Student: What are we starting from, and how does it sit?

Tutor: The target is a laminin G domain protein from Planctomycetota: MPAYGRTMATLAMLILLLPTFAHAEEESPAKELETVAKDDFETNSKQWEFLDSDSWQYTVVNDRGILSQYVRESDYKPPHRSPLHVALLKEHAVSDFELTVSVRSTVEEYPHRDACLFFGYVDSAHFYYVHLGKLGDPHCNQIFIVNGADRKAISVTTTEGTPWDDEWHRVKIVRDVESGKIEIYFDDFKTPAMTAEDTTFKAGRVGVGSFDDCADWDDFELRGVPAEVAESAEAEK

The binder is a nanobody, numbered sequentially along its chain: QVQLVETGGGLVQPGGSLRLSCTASGFTFSLYLMTWYRQAPGKQRELVAVINVDGSRSNYTDSVRGRFTISRDNTKNMVYLQMNSLKPEDTAVYYCNVHGGNSWGQGTQVTVSS

In silico complex, binder last:
Amino acid sequence: MPAYGRTMATLAMLILLLPTFAHAEEESPAKELETVAKDDFETNSKQWEFLDSDSWQYTVVNDRGILSQYVRESDYKPPHRSPLHVALLKEHAVSDFELTVSVRSTVEEYPHRDACLFFGYVDSAHFYYVHLGKLGDPHCNQIFIVNGADRKAISVTTTEGTPWDDEWHRVKIVRDVESGKIEIYFDDFKTPAMTAEDTTFKAGRVGVGSFDDCADWDDFELRGVPAEVAESAEAEK
Amino acid sequence: QVQLVETGGGLVQPGGSLRLSCTASGFTFSLYLMTWYRQAPGKQRELVAVINVDGSRSNYTDSVRGRFTISRDNTKNMVYLQMNSLKPEDTAVYYCNVHGGNSWGQGTQVTVSS
Repeated sequence: MPAYGRTMATLAMLILLLPTFAHAEEESPAKELETVAKDDFETNSKQWEFLDSDSWQYTVVNDRGILSQYVRESDYKPPHRSPLHVALLKEHAVSDFELTVSVRSTVEEYPHRDACLFFGYVDSAHFYYVHLGKLGDPHCNQIFIVNGADRKAISVTTTEGTPWDDEWHRVKIVRDVESGKIEIYFDDFKTPAMTAEDTTFKAGRVGVGSFDDCADWDDFELRGVPAEVAESAEAEK
Repeated sequence: QVQLVETGGGLVQPGGSLRLSCTASGFTFSLYLMTWYRQAPGKQRELVAVINVDGSRSNYTDSVRGRFTISRDNTKNMVYLQMNSLKPEDTAVYYCNVHGGNSWGQGTQVTVSS
């Protein structure tokens, strides 16, 4: 949008108008993010480590291979209040990234029915996660940080809830470490459902799961800038 | 295509036992998580037990843990629910299904009553 009509008054200084404002927006470009990992779950879930090992199963639904987190109860005890169901991608960590994945619910609707995605995952006490809650409140449908303490909401914007159900939905996370940008998209990849700005964790692993619920997952893709895998916090079986 | 047939319900006294069976067809049974649900009159259907694809792991809702055992036989395409120490509050129609499935059988009635 041009400067609301002021520009022309300065016509006498006209020449000068030129350049600088064209673009603010400028920034650019984008380093192209390379594909780091993909998983369509058609035959197995071997790329994934499960902190709550008894809650996850590769399975088939309507001829479609999926990863199911199928038990609400968890044997995983995180050191701080944070999600009880955690599947982490093996062997990959990223700094800047874009992640996409499909998710659906397999349980009856209720307000705090949730799914989570993890990123910047350094260990069980240091990571971000997004909570996709059916109805939003200060403790639900937010972006969280766990940083040596119980989770803390860091969302700048969110919505009144994420309208996920028993149909498949797409989720996208966009992360730019230098600016601190975190953007979460649900179905519509044009307008973020949630945003945050935080520079605490510069790289880490990514994952899927839930706080204390159930969800099915499919069609995972991670594009990003590879980083070294941090010291593992994986749960052992 | 998915077909689920539940059997083994009946009337039993408190403290008694029943074994439910579910015959499944129309899909490759050994690739599917299987679940037992129940629905009491006027209540929503609730999960009772779930078992993974090879039968090596299962889980239960708290009200039945220690009393009920889910199992499966992938050579016969069957899933079972052994119900011991039955209580009046276990009275319901019991259904099996694939995980996340929306095709239901007729169910089998379990009534626990003196």

Its CDR1 lies against target Gln57, Thr59 and Val60, CDR2 against Tyr70 and Val71, and CDR3 reaches Ser68, Thr106 and Asp216. Every structure and change in binding here is a prediction, not a measurement.

Student: What do Leu31Ile and Tyr32Arg do in CDR1?

Tutor: Leu31's backbone hydrogen-bonds to target Thr59, and Tyr32 rests on Val60. The pair is predicted to be tolerated, scoring level with the parent sequence, which stays. Both contacts persist, and Arg32 adds a bond to Val60's backbone without evident gain.

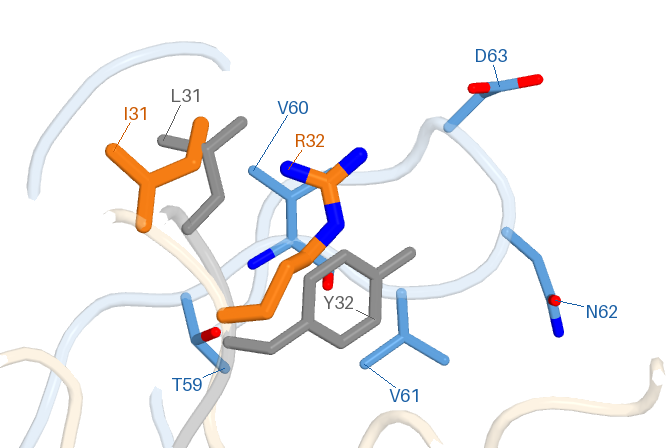
Leu31Ile and Tyr32Arg near Thr59 and Val60, with old side chains gray, new ones orange and target residues blue. The close-ups each come from a single predicted structure, whose polar contacts are dashed; the text goes by what most predictions agree on, which may be fewer bonds.

Student: And Tyr32His, Leu33Ile and Asn59Asp?

Tutor: Tyr32 touches target Val60, Leu33 meets Gln57, Thr59 and Tyr70, and binder Asn59 touches Val71. This design scores far above the parent sequence and replaces it. The new residues keep the same partners, while binder Arg57 stops packing against Asp54, so the contacts leave the gain unexplained.

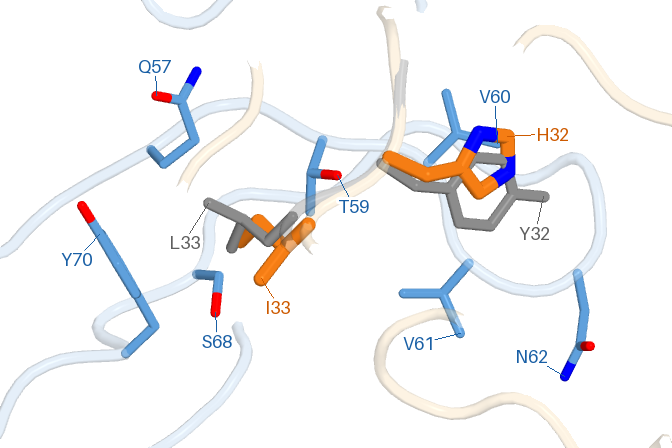
Leu33Ile and Tyr32His beside target Gln57, Thr59, Val60 and Tyr70.

Student: What about Val53Leu with Gly100Phe?

Tutor: Val53 in CDR2 leans on target Gln57, and Gly100 in CDR3 grazes Val61, Asn62 and Arg104. The combination is predicted to be damaging and is dropped. Leu53 still meets Gln57, and Phe100 reaches Arg104, Thr106 and Asp166. An oily ring may suit that polar patch poorly, though either edit could be responsible.

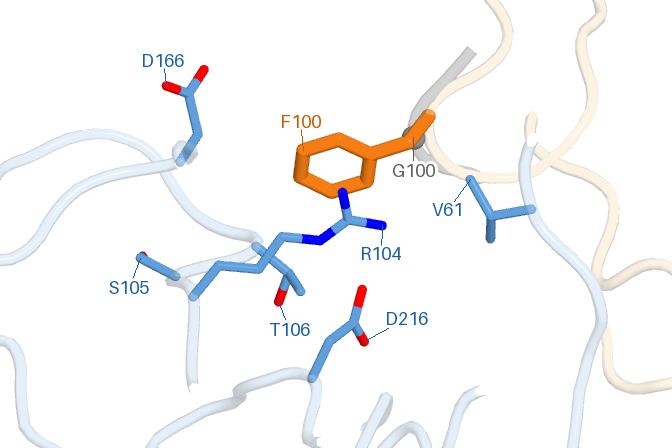
Gly100Phe near target Arg104, Thr106 and Asp166.

Student: Suppose we make Val53Thr and Asn102Tyr?

Tutor: Val53 lies against target Gln57, while Asn102 in CDR3 only brushes Asn62. These edits are predicted to be advantageous, giving a new parent sequence. Thr53, valine-sized but with a hydroxyl, hydrogen-bonds to Gln57. Tyr102 rests on Asn62 and bonds to Arg104 and Asp166's backbone. Binder Gln44 also reaches Glu108 and Glu109, although His99 loses Asp216. Better polar pairing plausibly helps, but the credit cannot be divided.

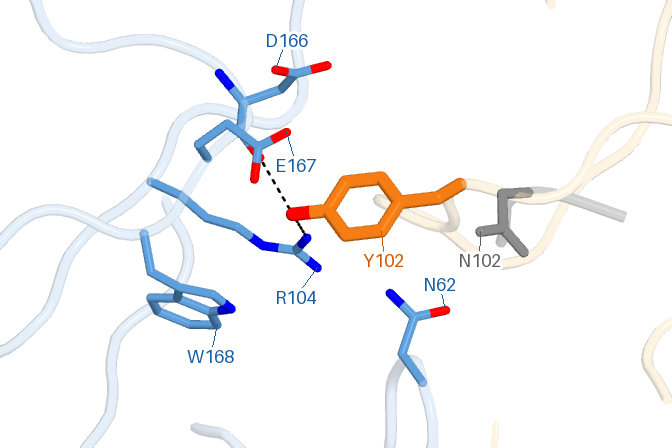
Asn102Tyr among target Asn62, Arg104 and Asp166.

Student: How do His32Ile, Arg57Lys and Gly100Tyr fare?

Tutor: His32 bonds to target Val60's backbone, binder Arg57 touches Tyr70 and Val71 and forms a salt bridge with Glu73, and Gly100's backbone bonds to Arg104. The design scores far below the parent sequence. Lys57 keeps the salt bridge, but Ile32 loses its hydrogen bond, Tyr100 contacts Thr106 instead of Arg104, and Gln44 lets go. Bulk at position 100 may displace the loop.

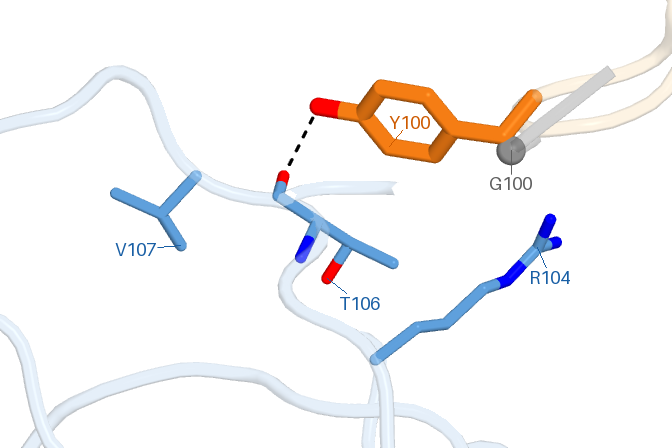
Gly100Tyr beside target Arg104, Thr106 and Val107.

Student: What happens with Ile33Thr and Asp59Glu?

Tutor: Ile33 sits on target Thr59 and Tyr70. Binder Asp59 touches Val71 and bonds to Arg72's backbone, close to the similarly charged Glu73. The edits are predicted to be severely damaging, and no reliable binding arrangement emerges. Threonine may weaken a hydrophobic contact, or the longer acid may increase repulsion.

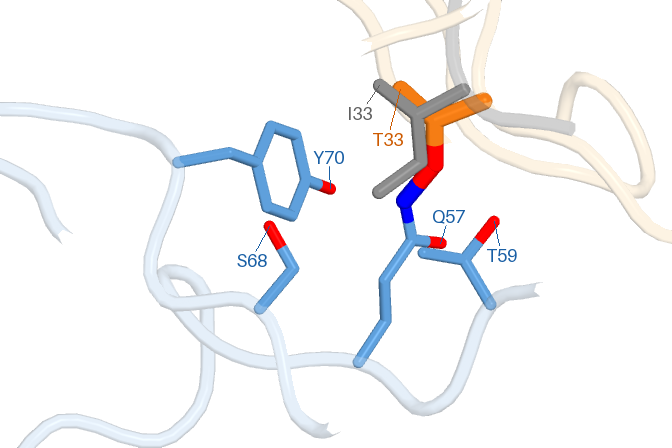
Ile33Thr near target Thr59 and Tyr70.

Student: And Thr53Phe with Tyr102Asp?

Tutor: Thr53 hydrogen-bonds to target Gln57, and Tyr102 engages Asn62, Arg104 and Asp166. This scores far below the parent sequence. Phe53 touches Gln57 without bonding, Asp102 only bonds to Asn62, and Leu31 loses its backbone pairing with Val60. Losing these bonds and the ring's packing probably contributes.

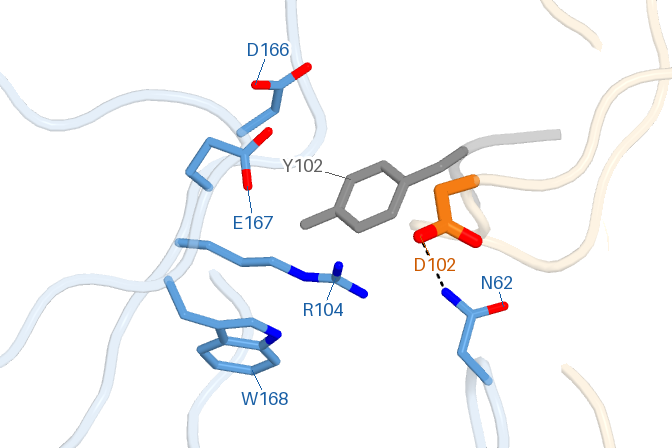
Tyr102Asp near target Asn62, Arg104 and Asp166.

Student: What about Asp59Ser and Val98Asn?

Tutor: Binder Asp59 lies on target Val71 near Glu73, and Val98 in CDR3 touches Val61. The design scores above the parent sequence and takes its place. Ser59 keeps Val71 and hydrogen-bonds to Glu73, so relief of charge repulsion is a likely contributor, though not isolated. Asn98 hardly meets Val61. Elsewhere, binder Tyr37 gains a bond to Thr106 and His99 trades its bond there for Ser68 and Arg104, while Tyr102 loses its bonds to Arg104 and Asp166.

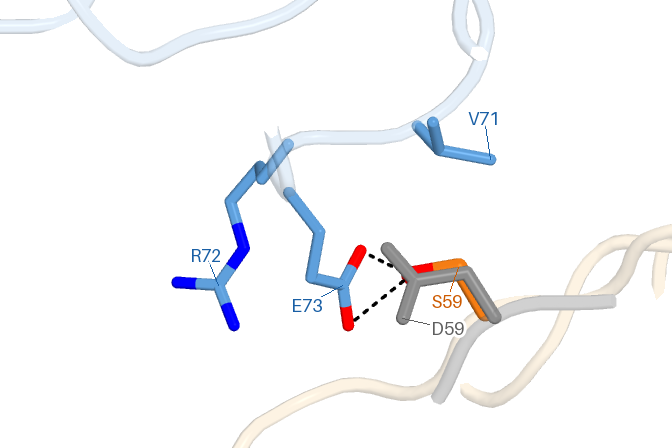
Asp59Ser beside target Val71, Arg72 and Glu73.

Student: How about Asn52Tyr, Ser59Leu and Gly100Gln?

Tutor: Asn52 in CDR2 touches and hydrogen-bonds to target Tyr70, Ser59 bonds to Glu73, and Gly100's backbone bonds to Asn62 and Arg104. Together the edits are predicted to be severely damaging, with no dependable placement of the binder. Each enlarges a small residue, so crowding is plausible.

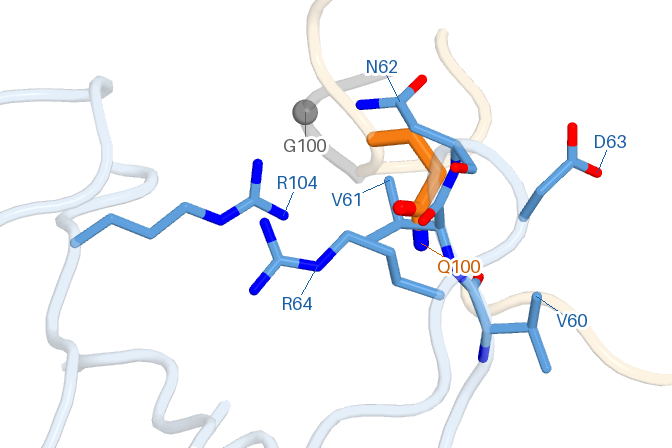
Gly100Gln, overlaid on the parent sequence's pose, near target Asn62 and Arg104.

Student: And Asn52His with Gly101Pro?

Tutor: Asn52 bonds to target Tyr70, while Gly101 skims Val61 and Asn62. The design scores far below the parent sequence, and its position is uncertain. Histidine might fit poorly against Tyr70, or proline might restrict CDR3's backbone.

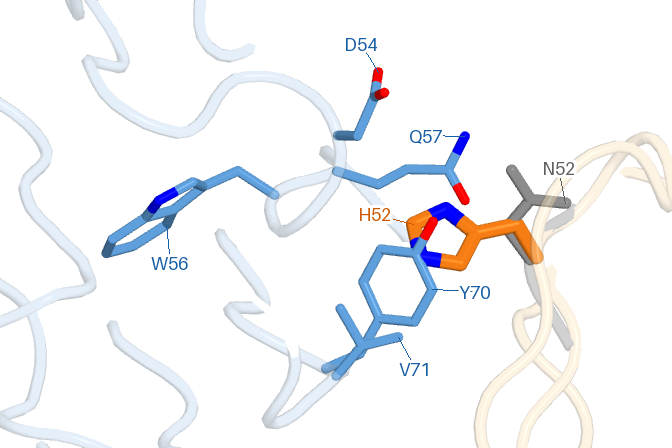
Asn52His, overlaid on the parent sequence's pose, near target Gln57 and Tyr70.

Student: What do Leu31Met, Ile33Leu and Asn52Lys do?

Tutor: Leu31 makes backbone bonds to target Thr59 and Val60, Ile33 touches Thr59 and Tyr70, and Asn52 bonds to Tyr70. The set is predicted to be damaging. Met31 and Leu33 keep their contacts, with Leu33 adding Gln57. Lys52 touches Gln57 and Tyr70 without a hydrogen bond, and Thr53 loses its backbone bond to Gln57. Those losses may explain the decline.

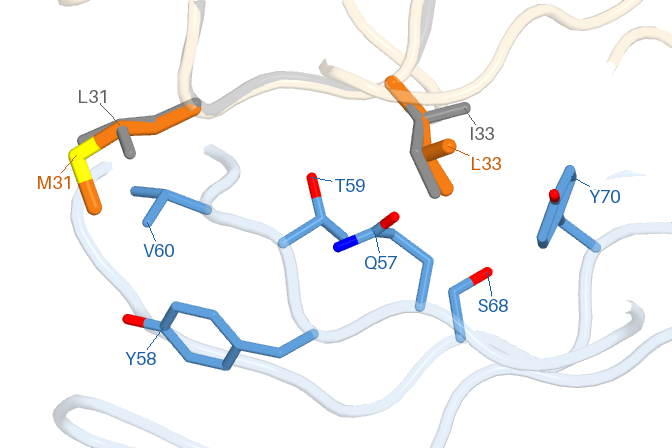
Ile33Leu and Leu31Met along target Gln57, Thr59, Val60 and Tyr70.

Student: What of Leu31Asp, Asn98Asp and Tyr102Phe?

Tutor: Leu31 pairs with target Thr59 and Val60, Asn98 grazes Val61, and Tyr102 rests on Asn62 with a backbone bond. These are predicted to be tolerated, scoring about even, and the parent sequence stays. Asp31 and Phe102 preserve those contacts, and Asp98 remains peripheral. Backbone bonding probably explains the freedom at 31, and the hydroxyl at 102 appears dispensable here.

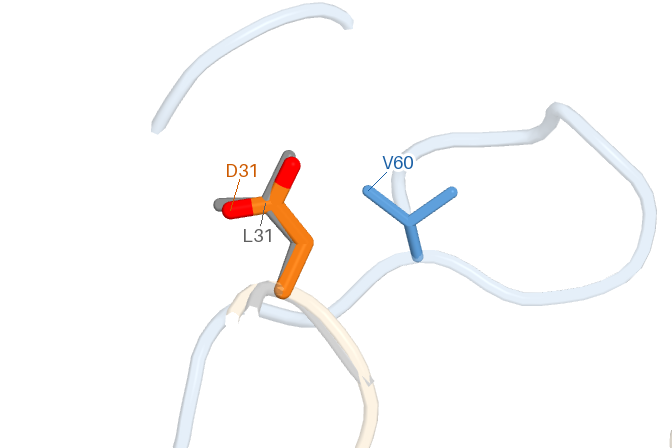
Leu31Asp beside target Val60.

Student: And Asn52Thr, Thr53Arg and Ser59His?

Tutor: The old residues hydrogen-bond to target Tyr70, Gln57 and Glu73, respectively. This design scores far below the parent sequence. Thr52 and His59 pack without those bonds, and Arg53 spreads onto Tyr58 and Thr59 but loses the side-chain bond to Gln57. Binder Gln44 and Leu47 also lose contacts with Glu108. Extra packing apparently cannot replace the polar pairing.

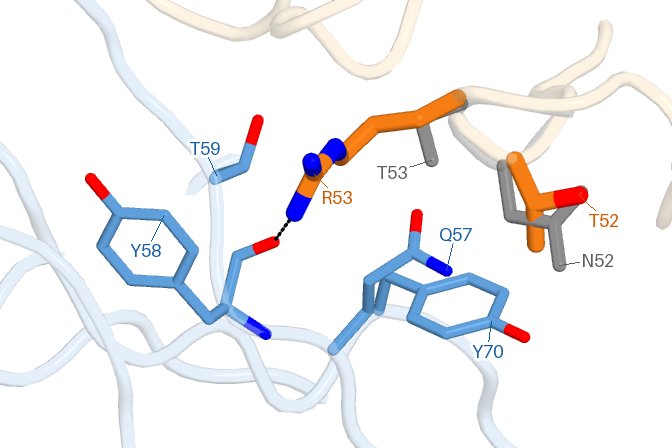
Thr53Arg and Asn52Thr near target Gln57, Tyr58, Thr59 and Tyr70.

Student: What about Asn52Gln with His99Leu?

Tutor: Asn52 bonds to target Tyr70, while His99 bonds to Ser68, Asp216 and Arg104 and touches Thr106. The pair is predicted to be severely damaging, leaving no trustworthy model of the complex. Leucine's side chain cannot hydrogen-bond, and glutamine may overshoot Tyr70.

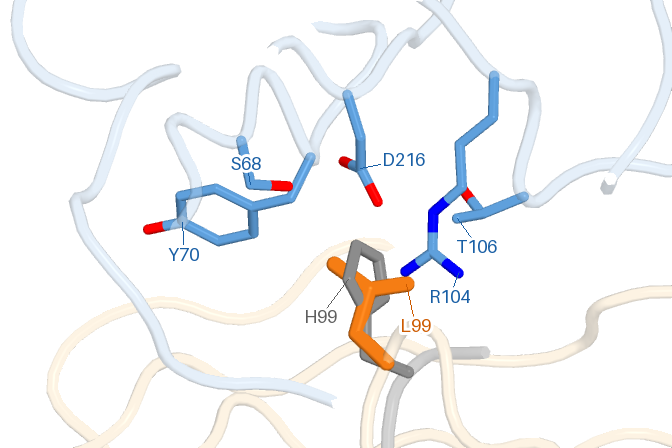
His99Leu, overlaid on the parent sequence's pose, among target Ser68, Thr106 and Asp216.

Student: Which design comes out best overall?

Tutor: The one carrying Tyr32His, Leu33Ile, Val53Thr, Asn59Ser, Val98Asn and Asn102Tyr: QVQLVETGGGLVQPGGSLRLSCTASGFTFSLHIMTWYRQAPGKQRELVAVINTDGSRSSYTDSVRGRFTISRDNTKNMVYLQMNSLKPEDTAVYYCNNHGGYSWGQGTQVTVSS

It scores far above the start, with a confidently predicted interface.

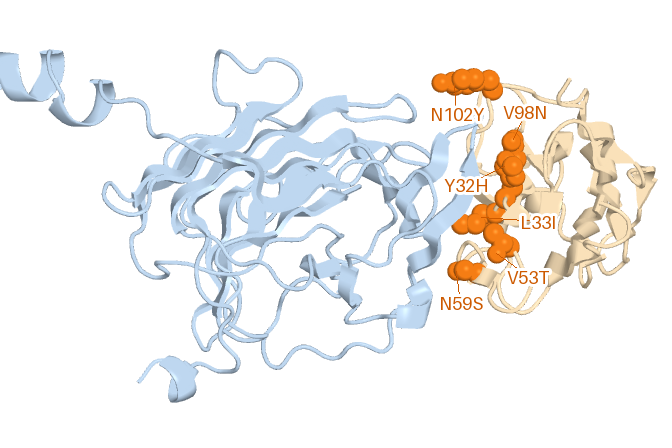
The final complex, target pale blue and binder pale orange, with side chains changed from the start as orange spheres.

Student: So what does this target want from a binder?

Tutor: The predictions favor backbone bonds from CDR1 to target Thr59 and Val60, supported by His32 and hydrophobic Ile33, with latitude at 31. In CDR2 they favor small polar side chains: Asn52 for target Tyr70, Thr53 for Gln57 and Ser59 for Glu73. In CDR3 they favor His99 for target Ser68 and Asp216, glycines at 100 and 101, and an aromatic ring at 102 against Asn62. Framework contacts with target Thr106, Glu108 and Glu73 complete the site.

They disfavor replacing Asn52, adding bulk at binder positions 53, 59 or 100, and probably placing an acid beside Glu73. Since the edits always come in groups, each single-position preference remains an inference.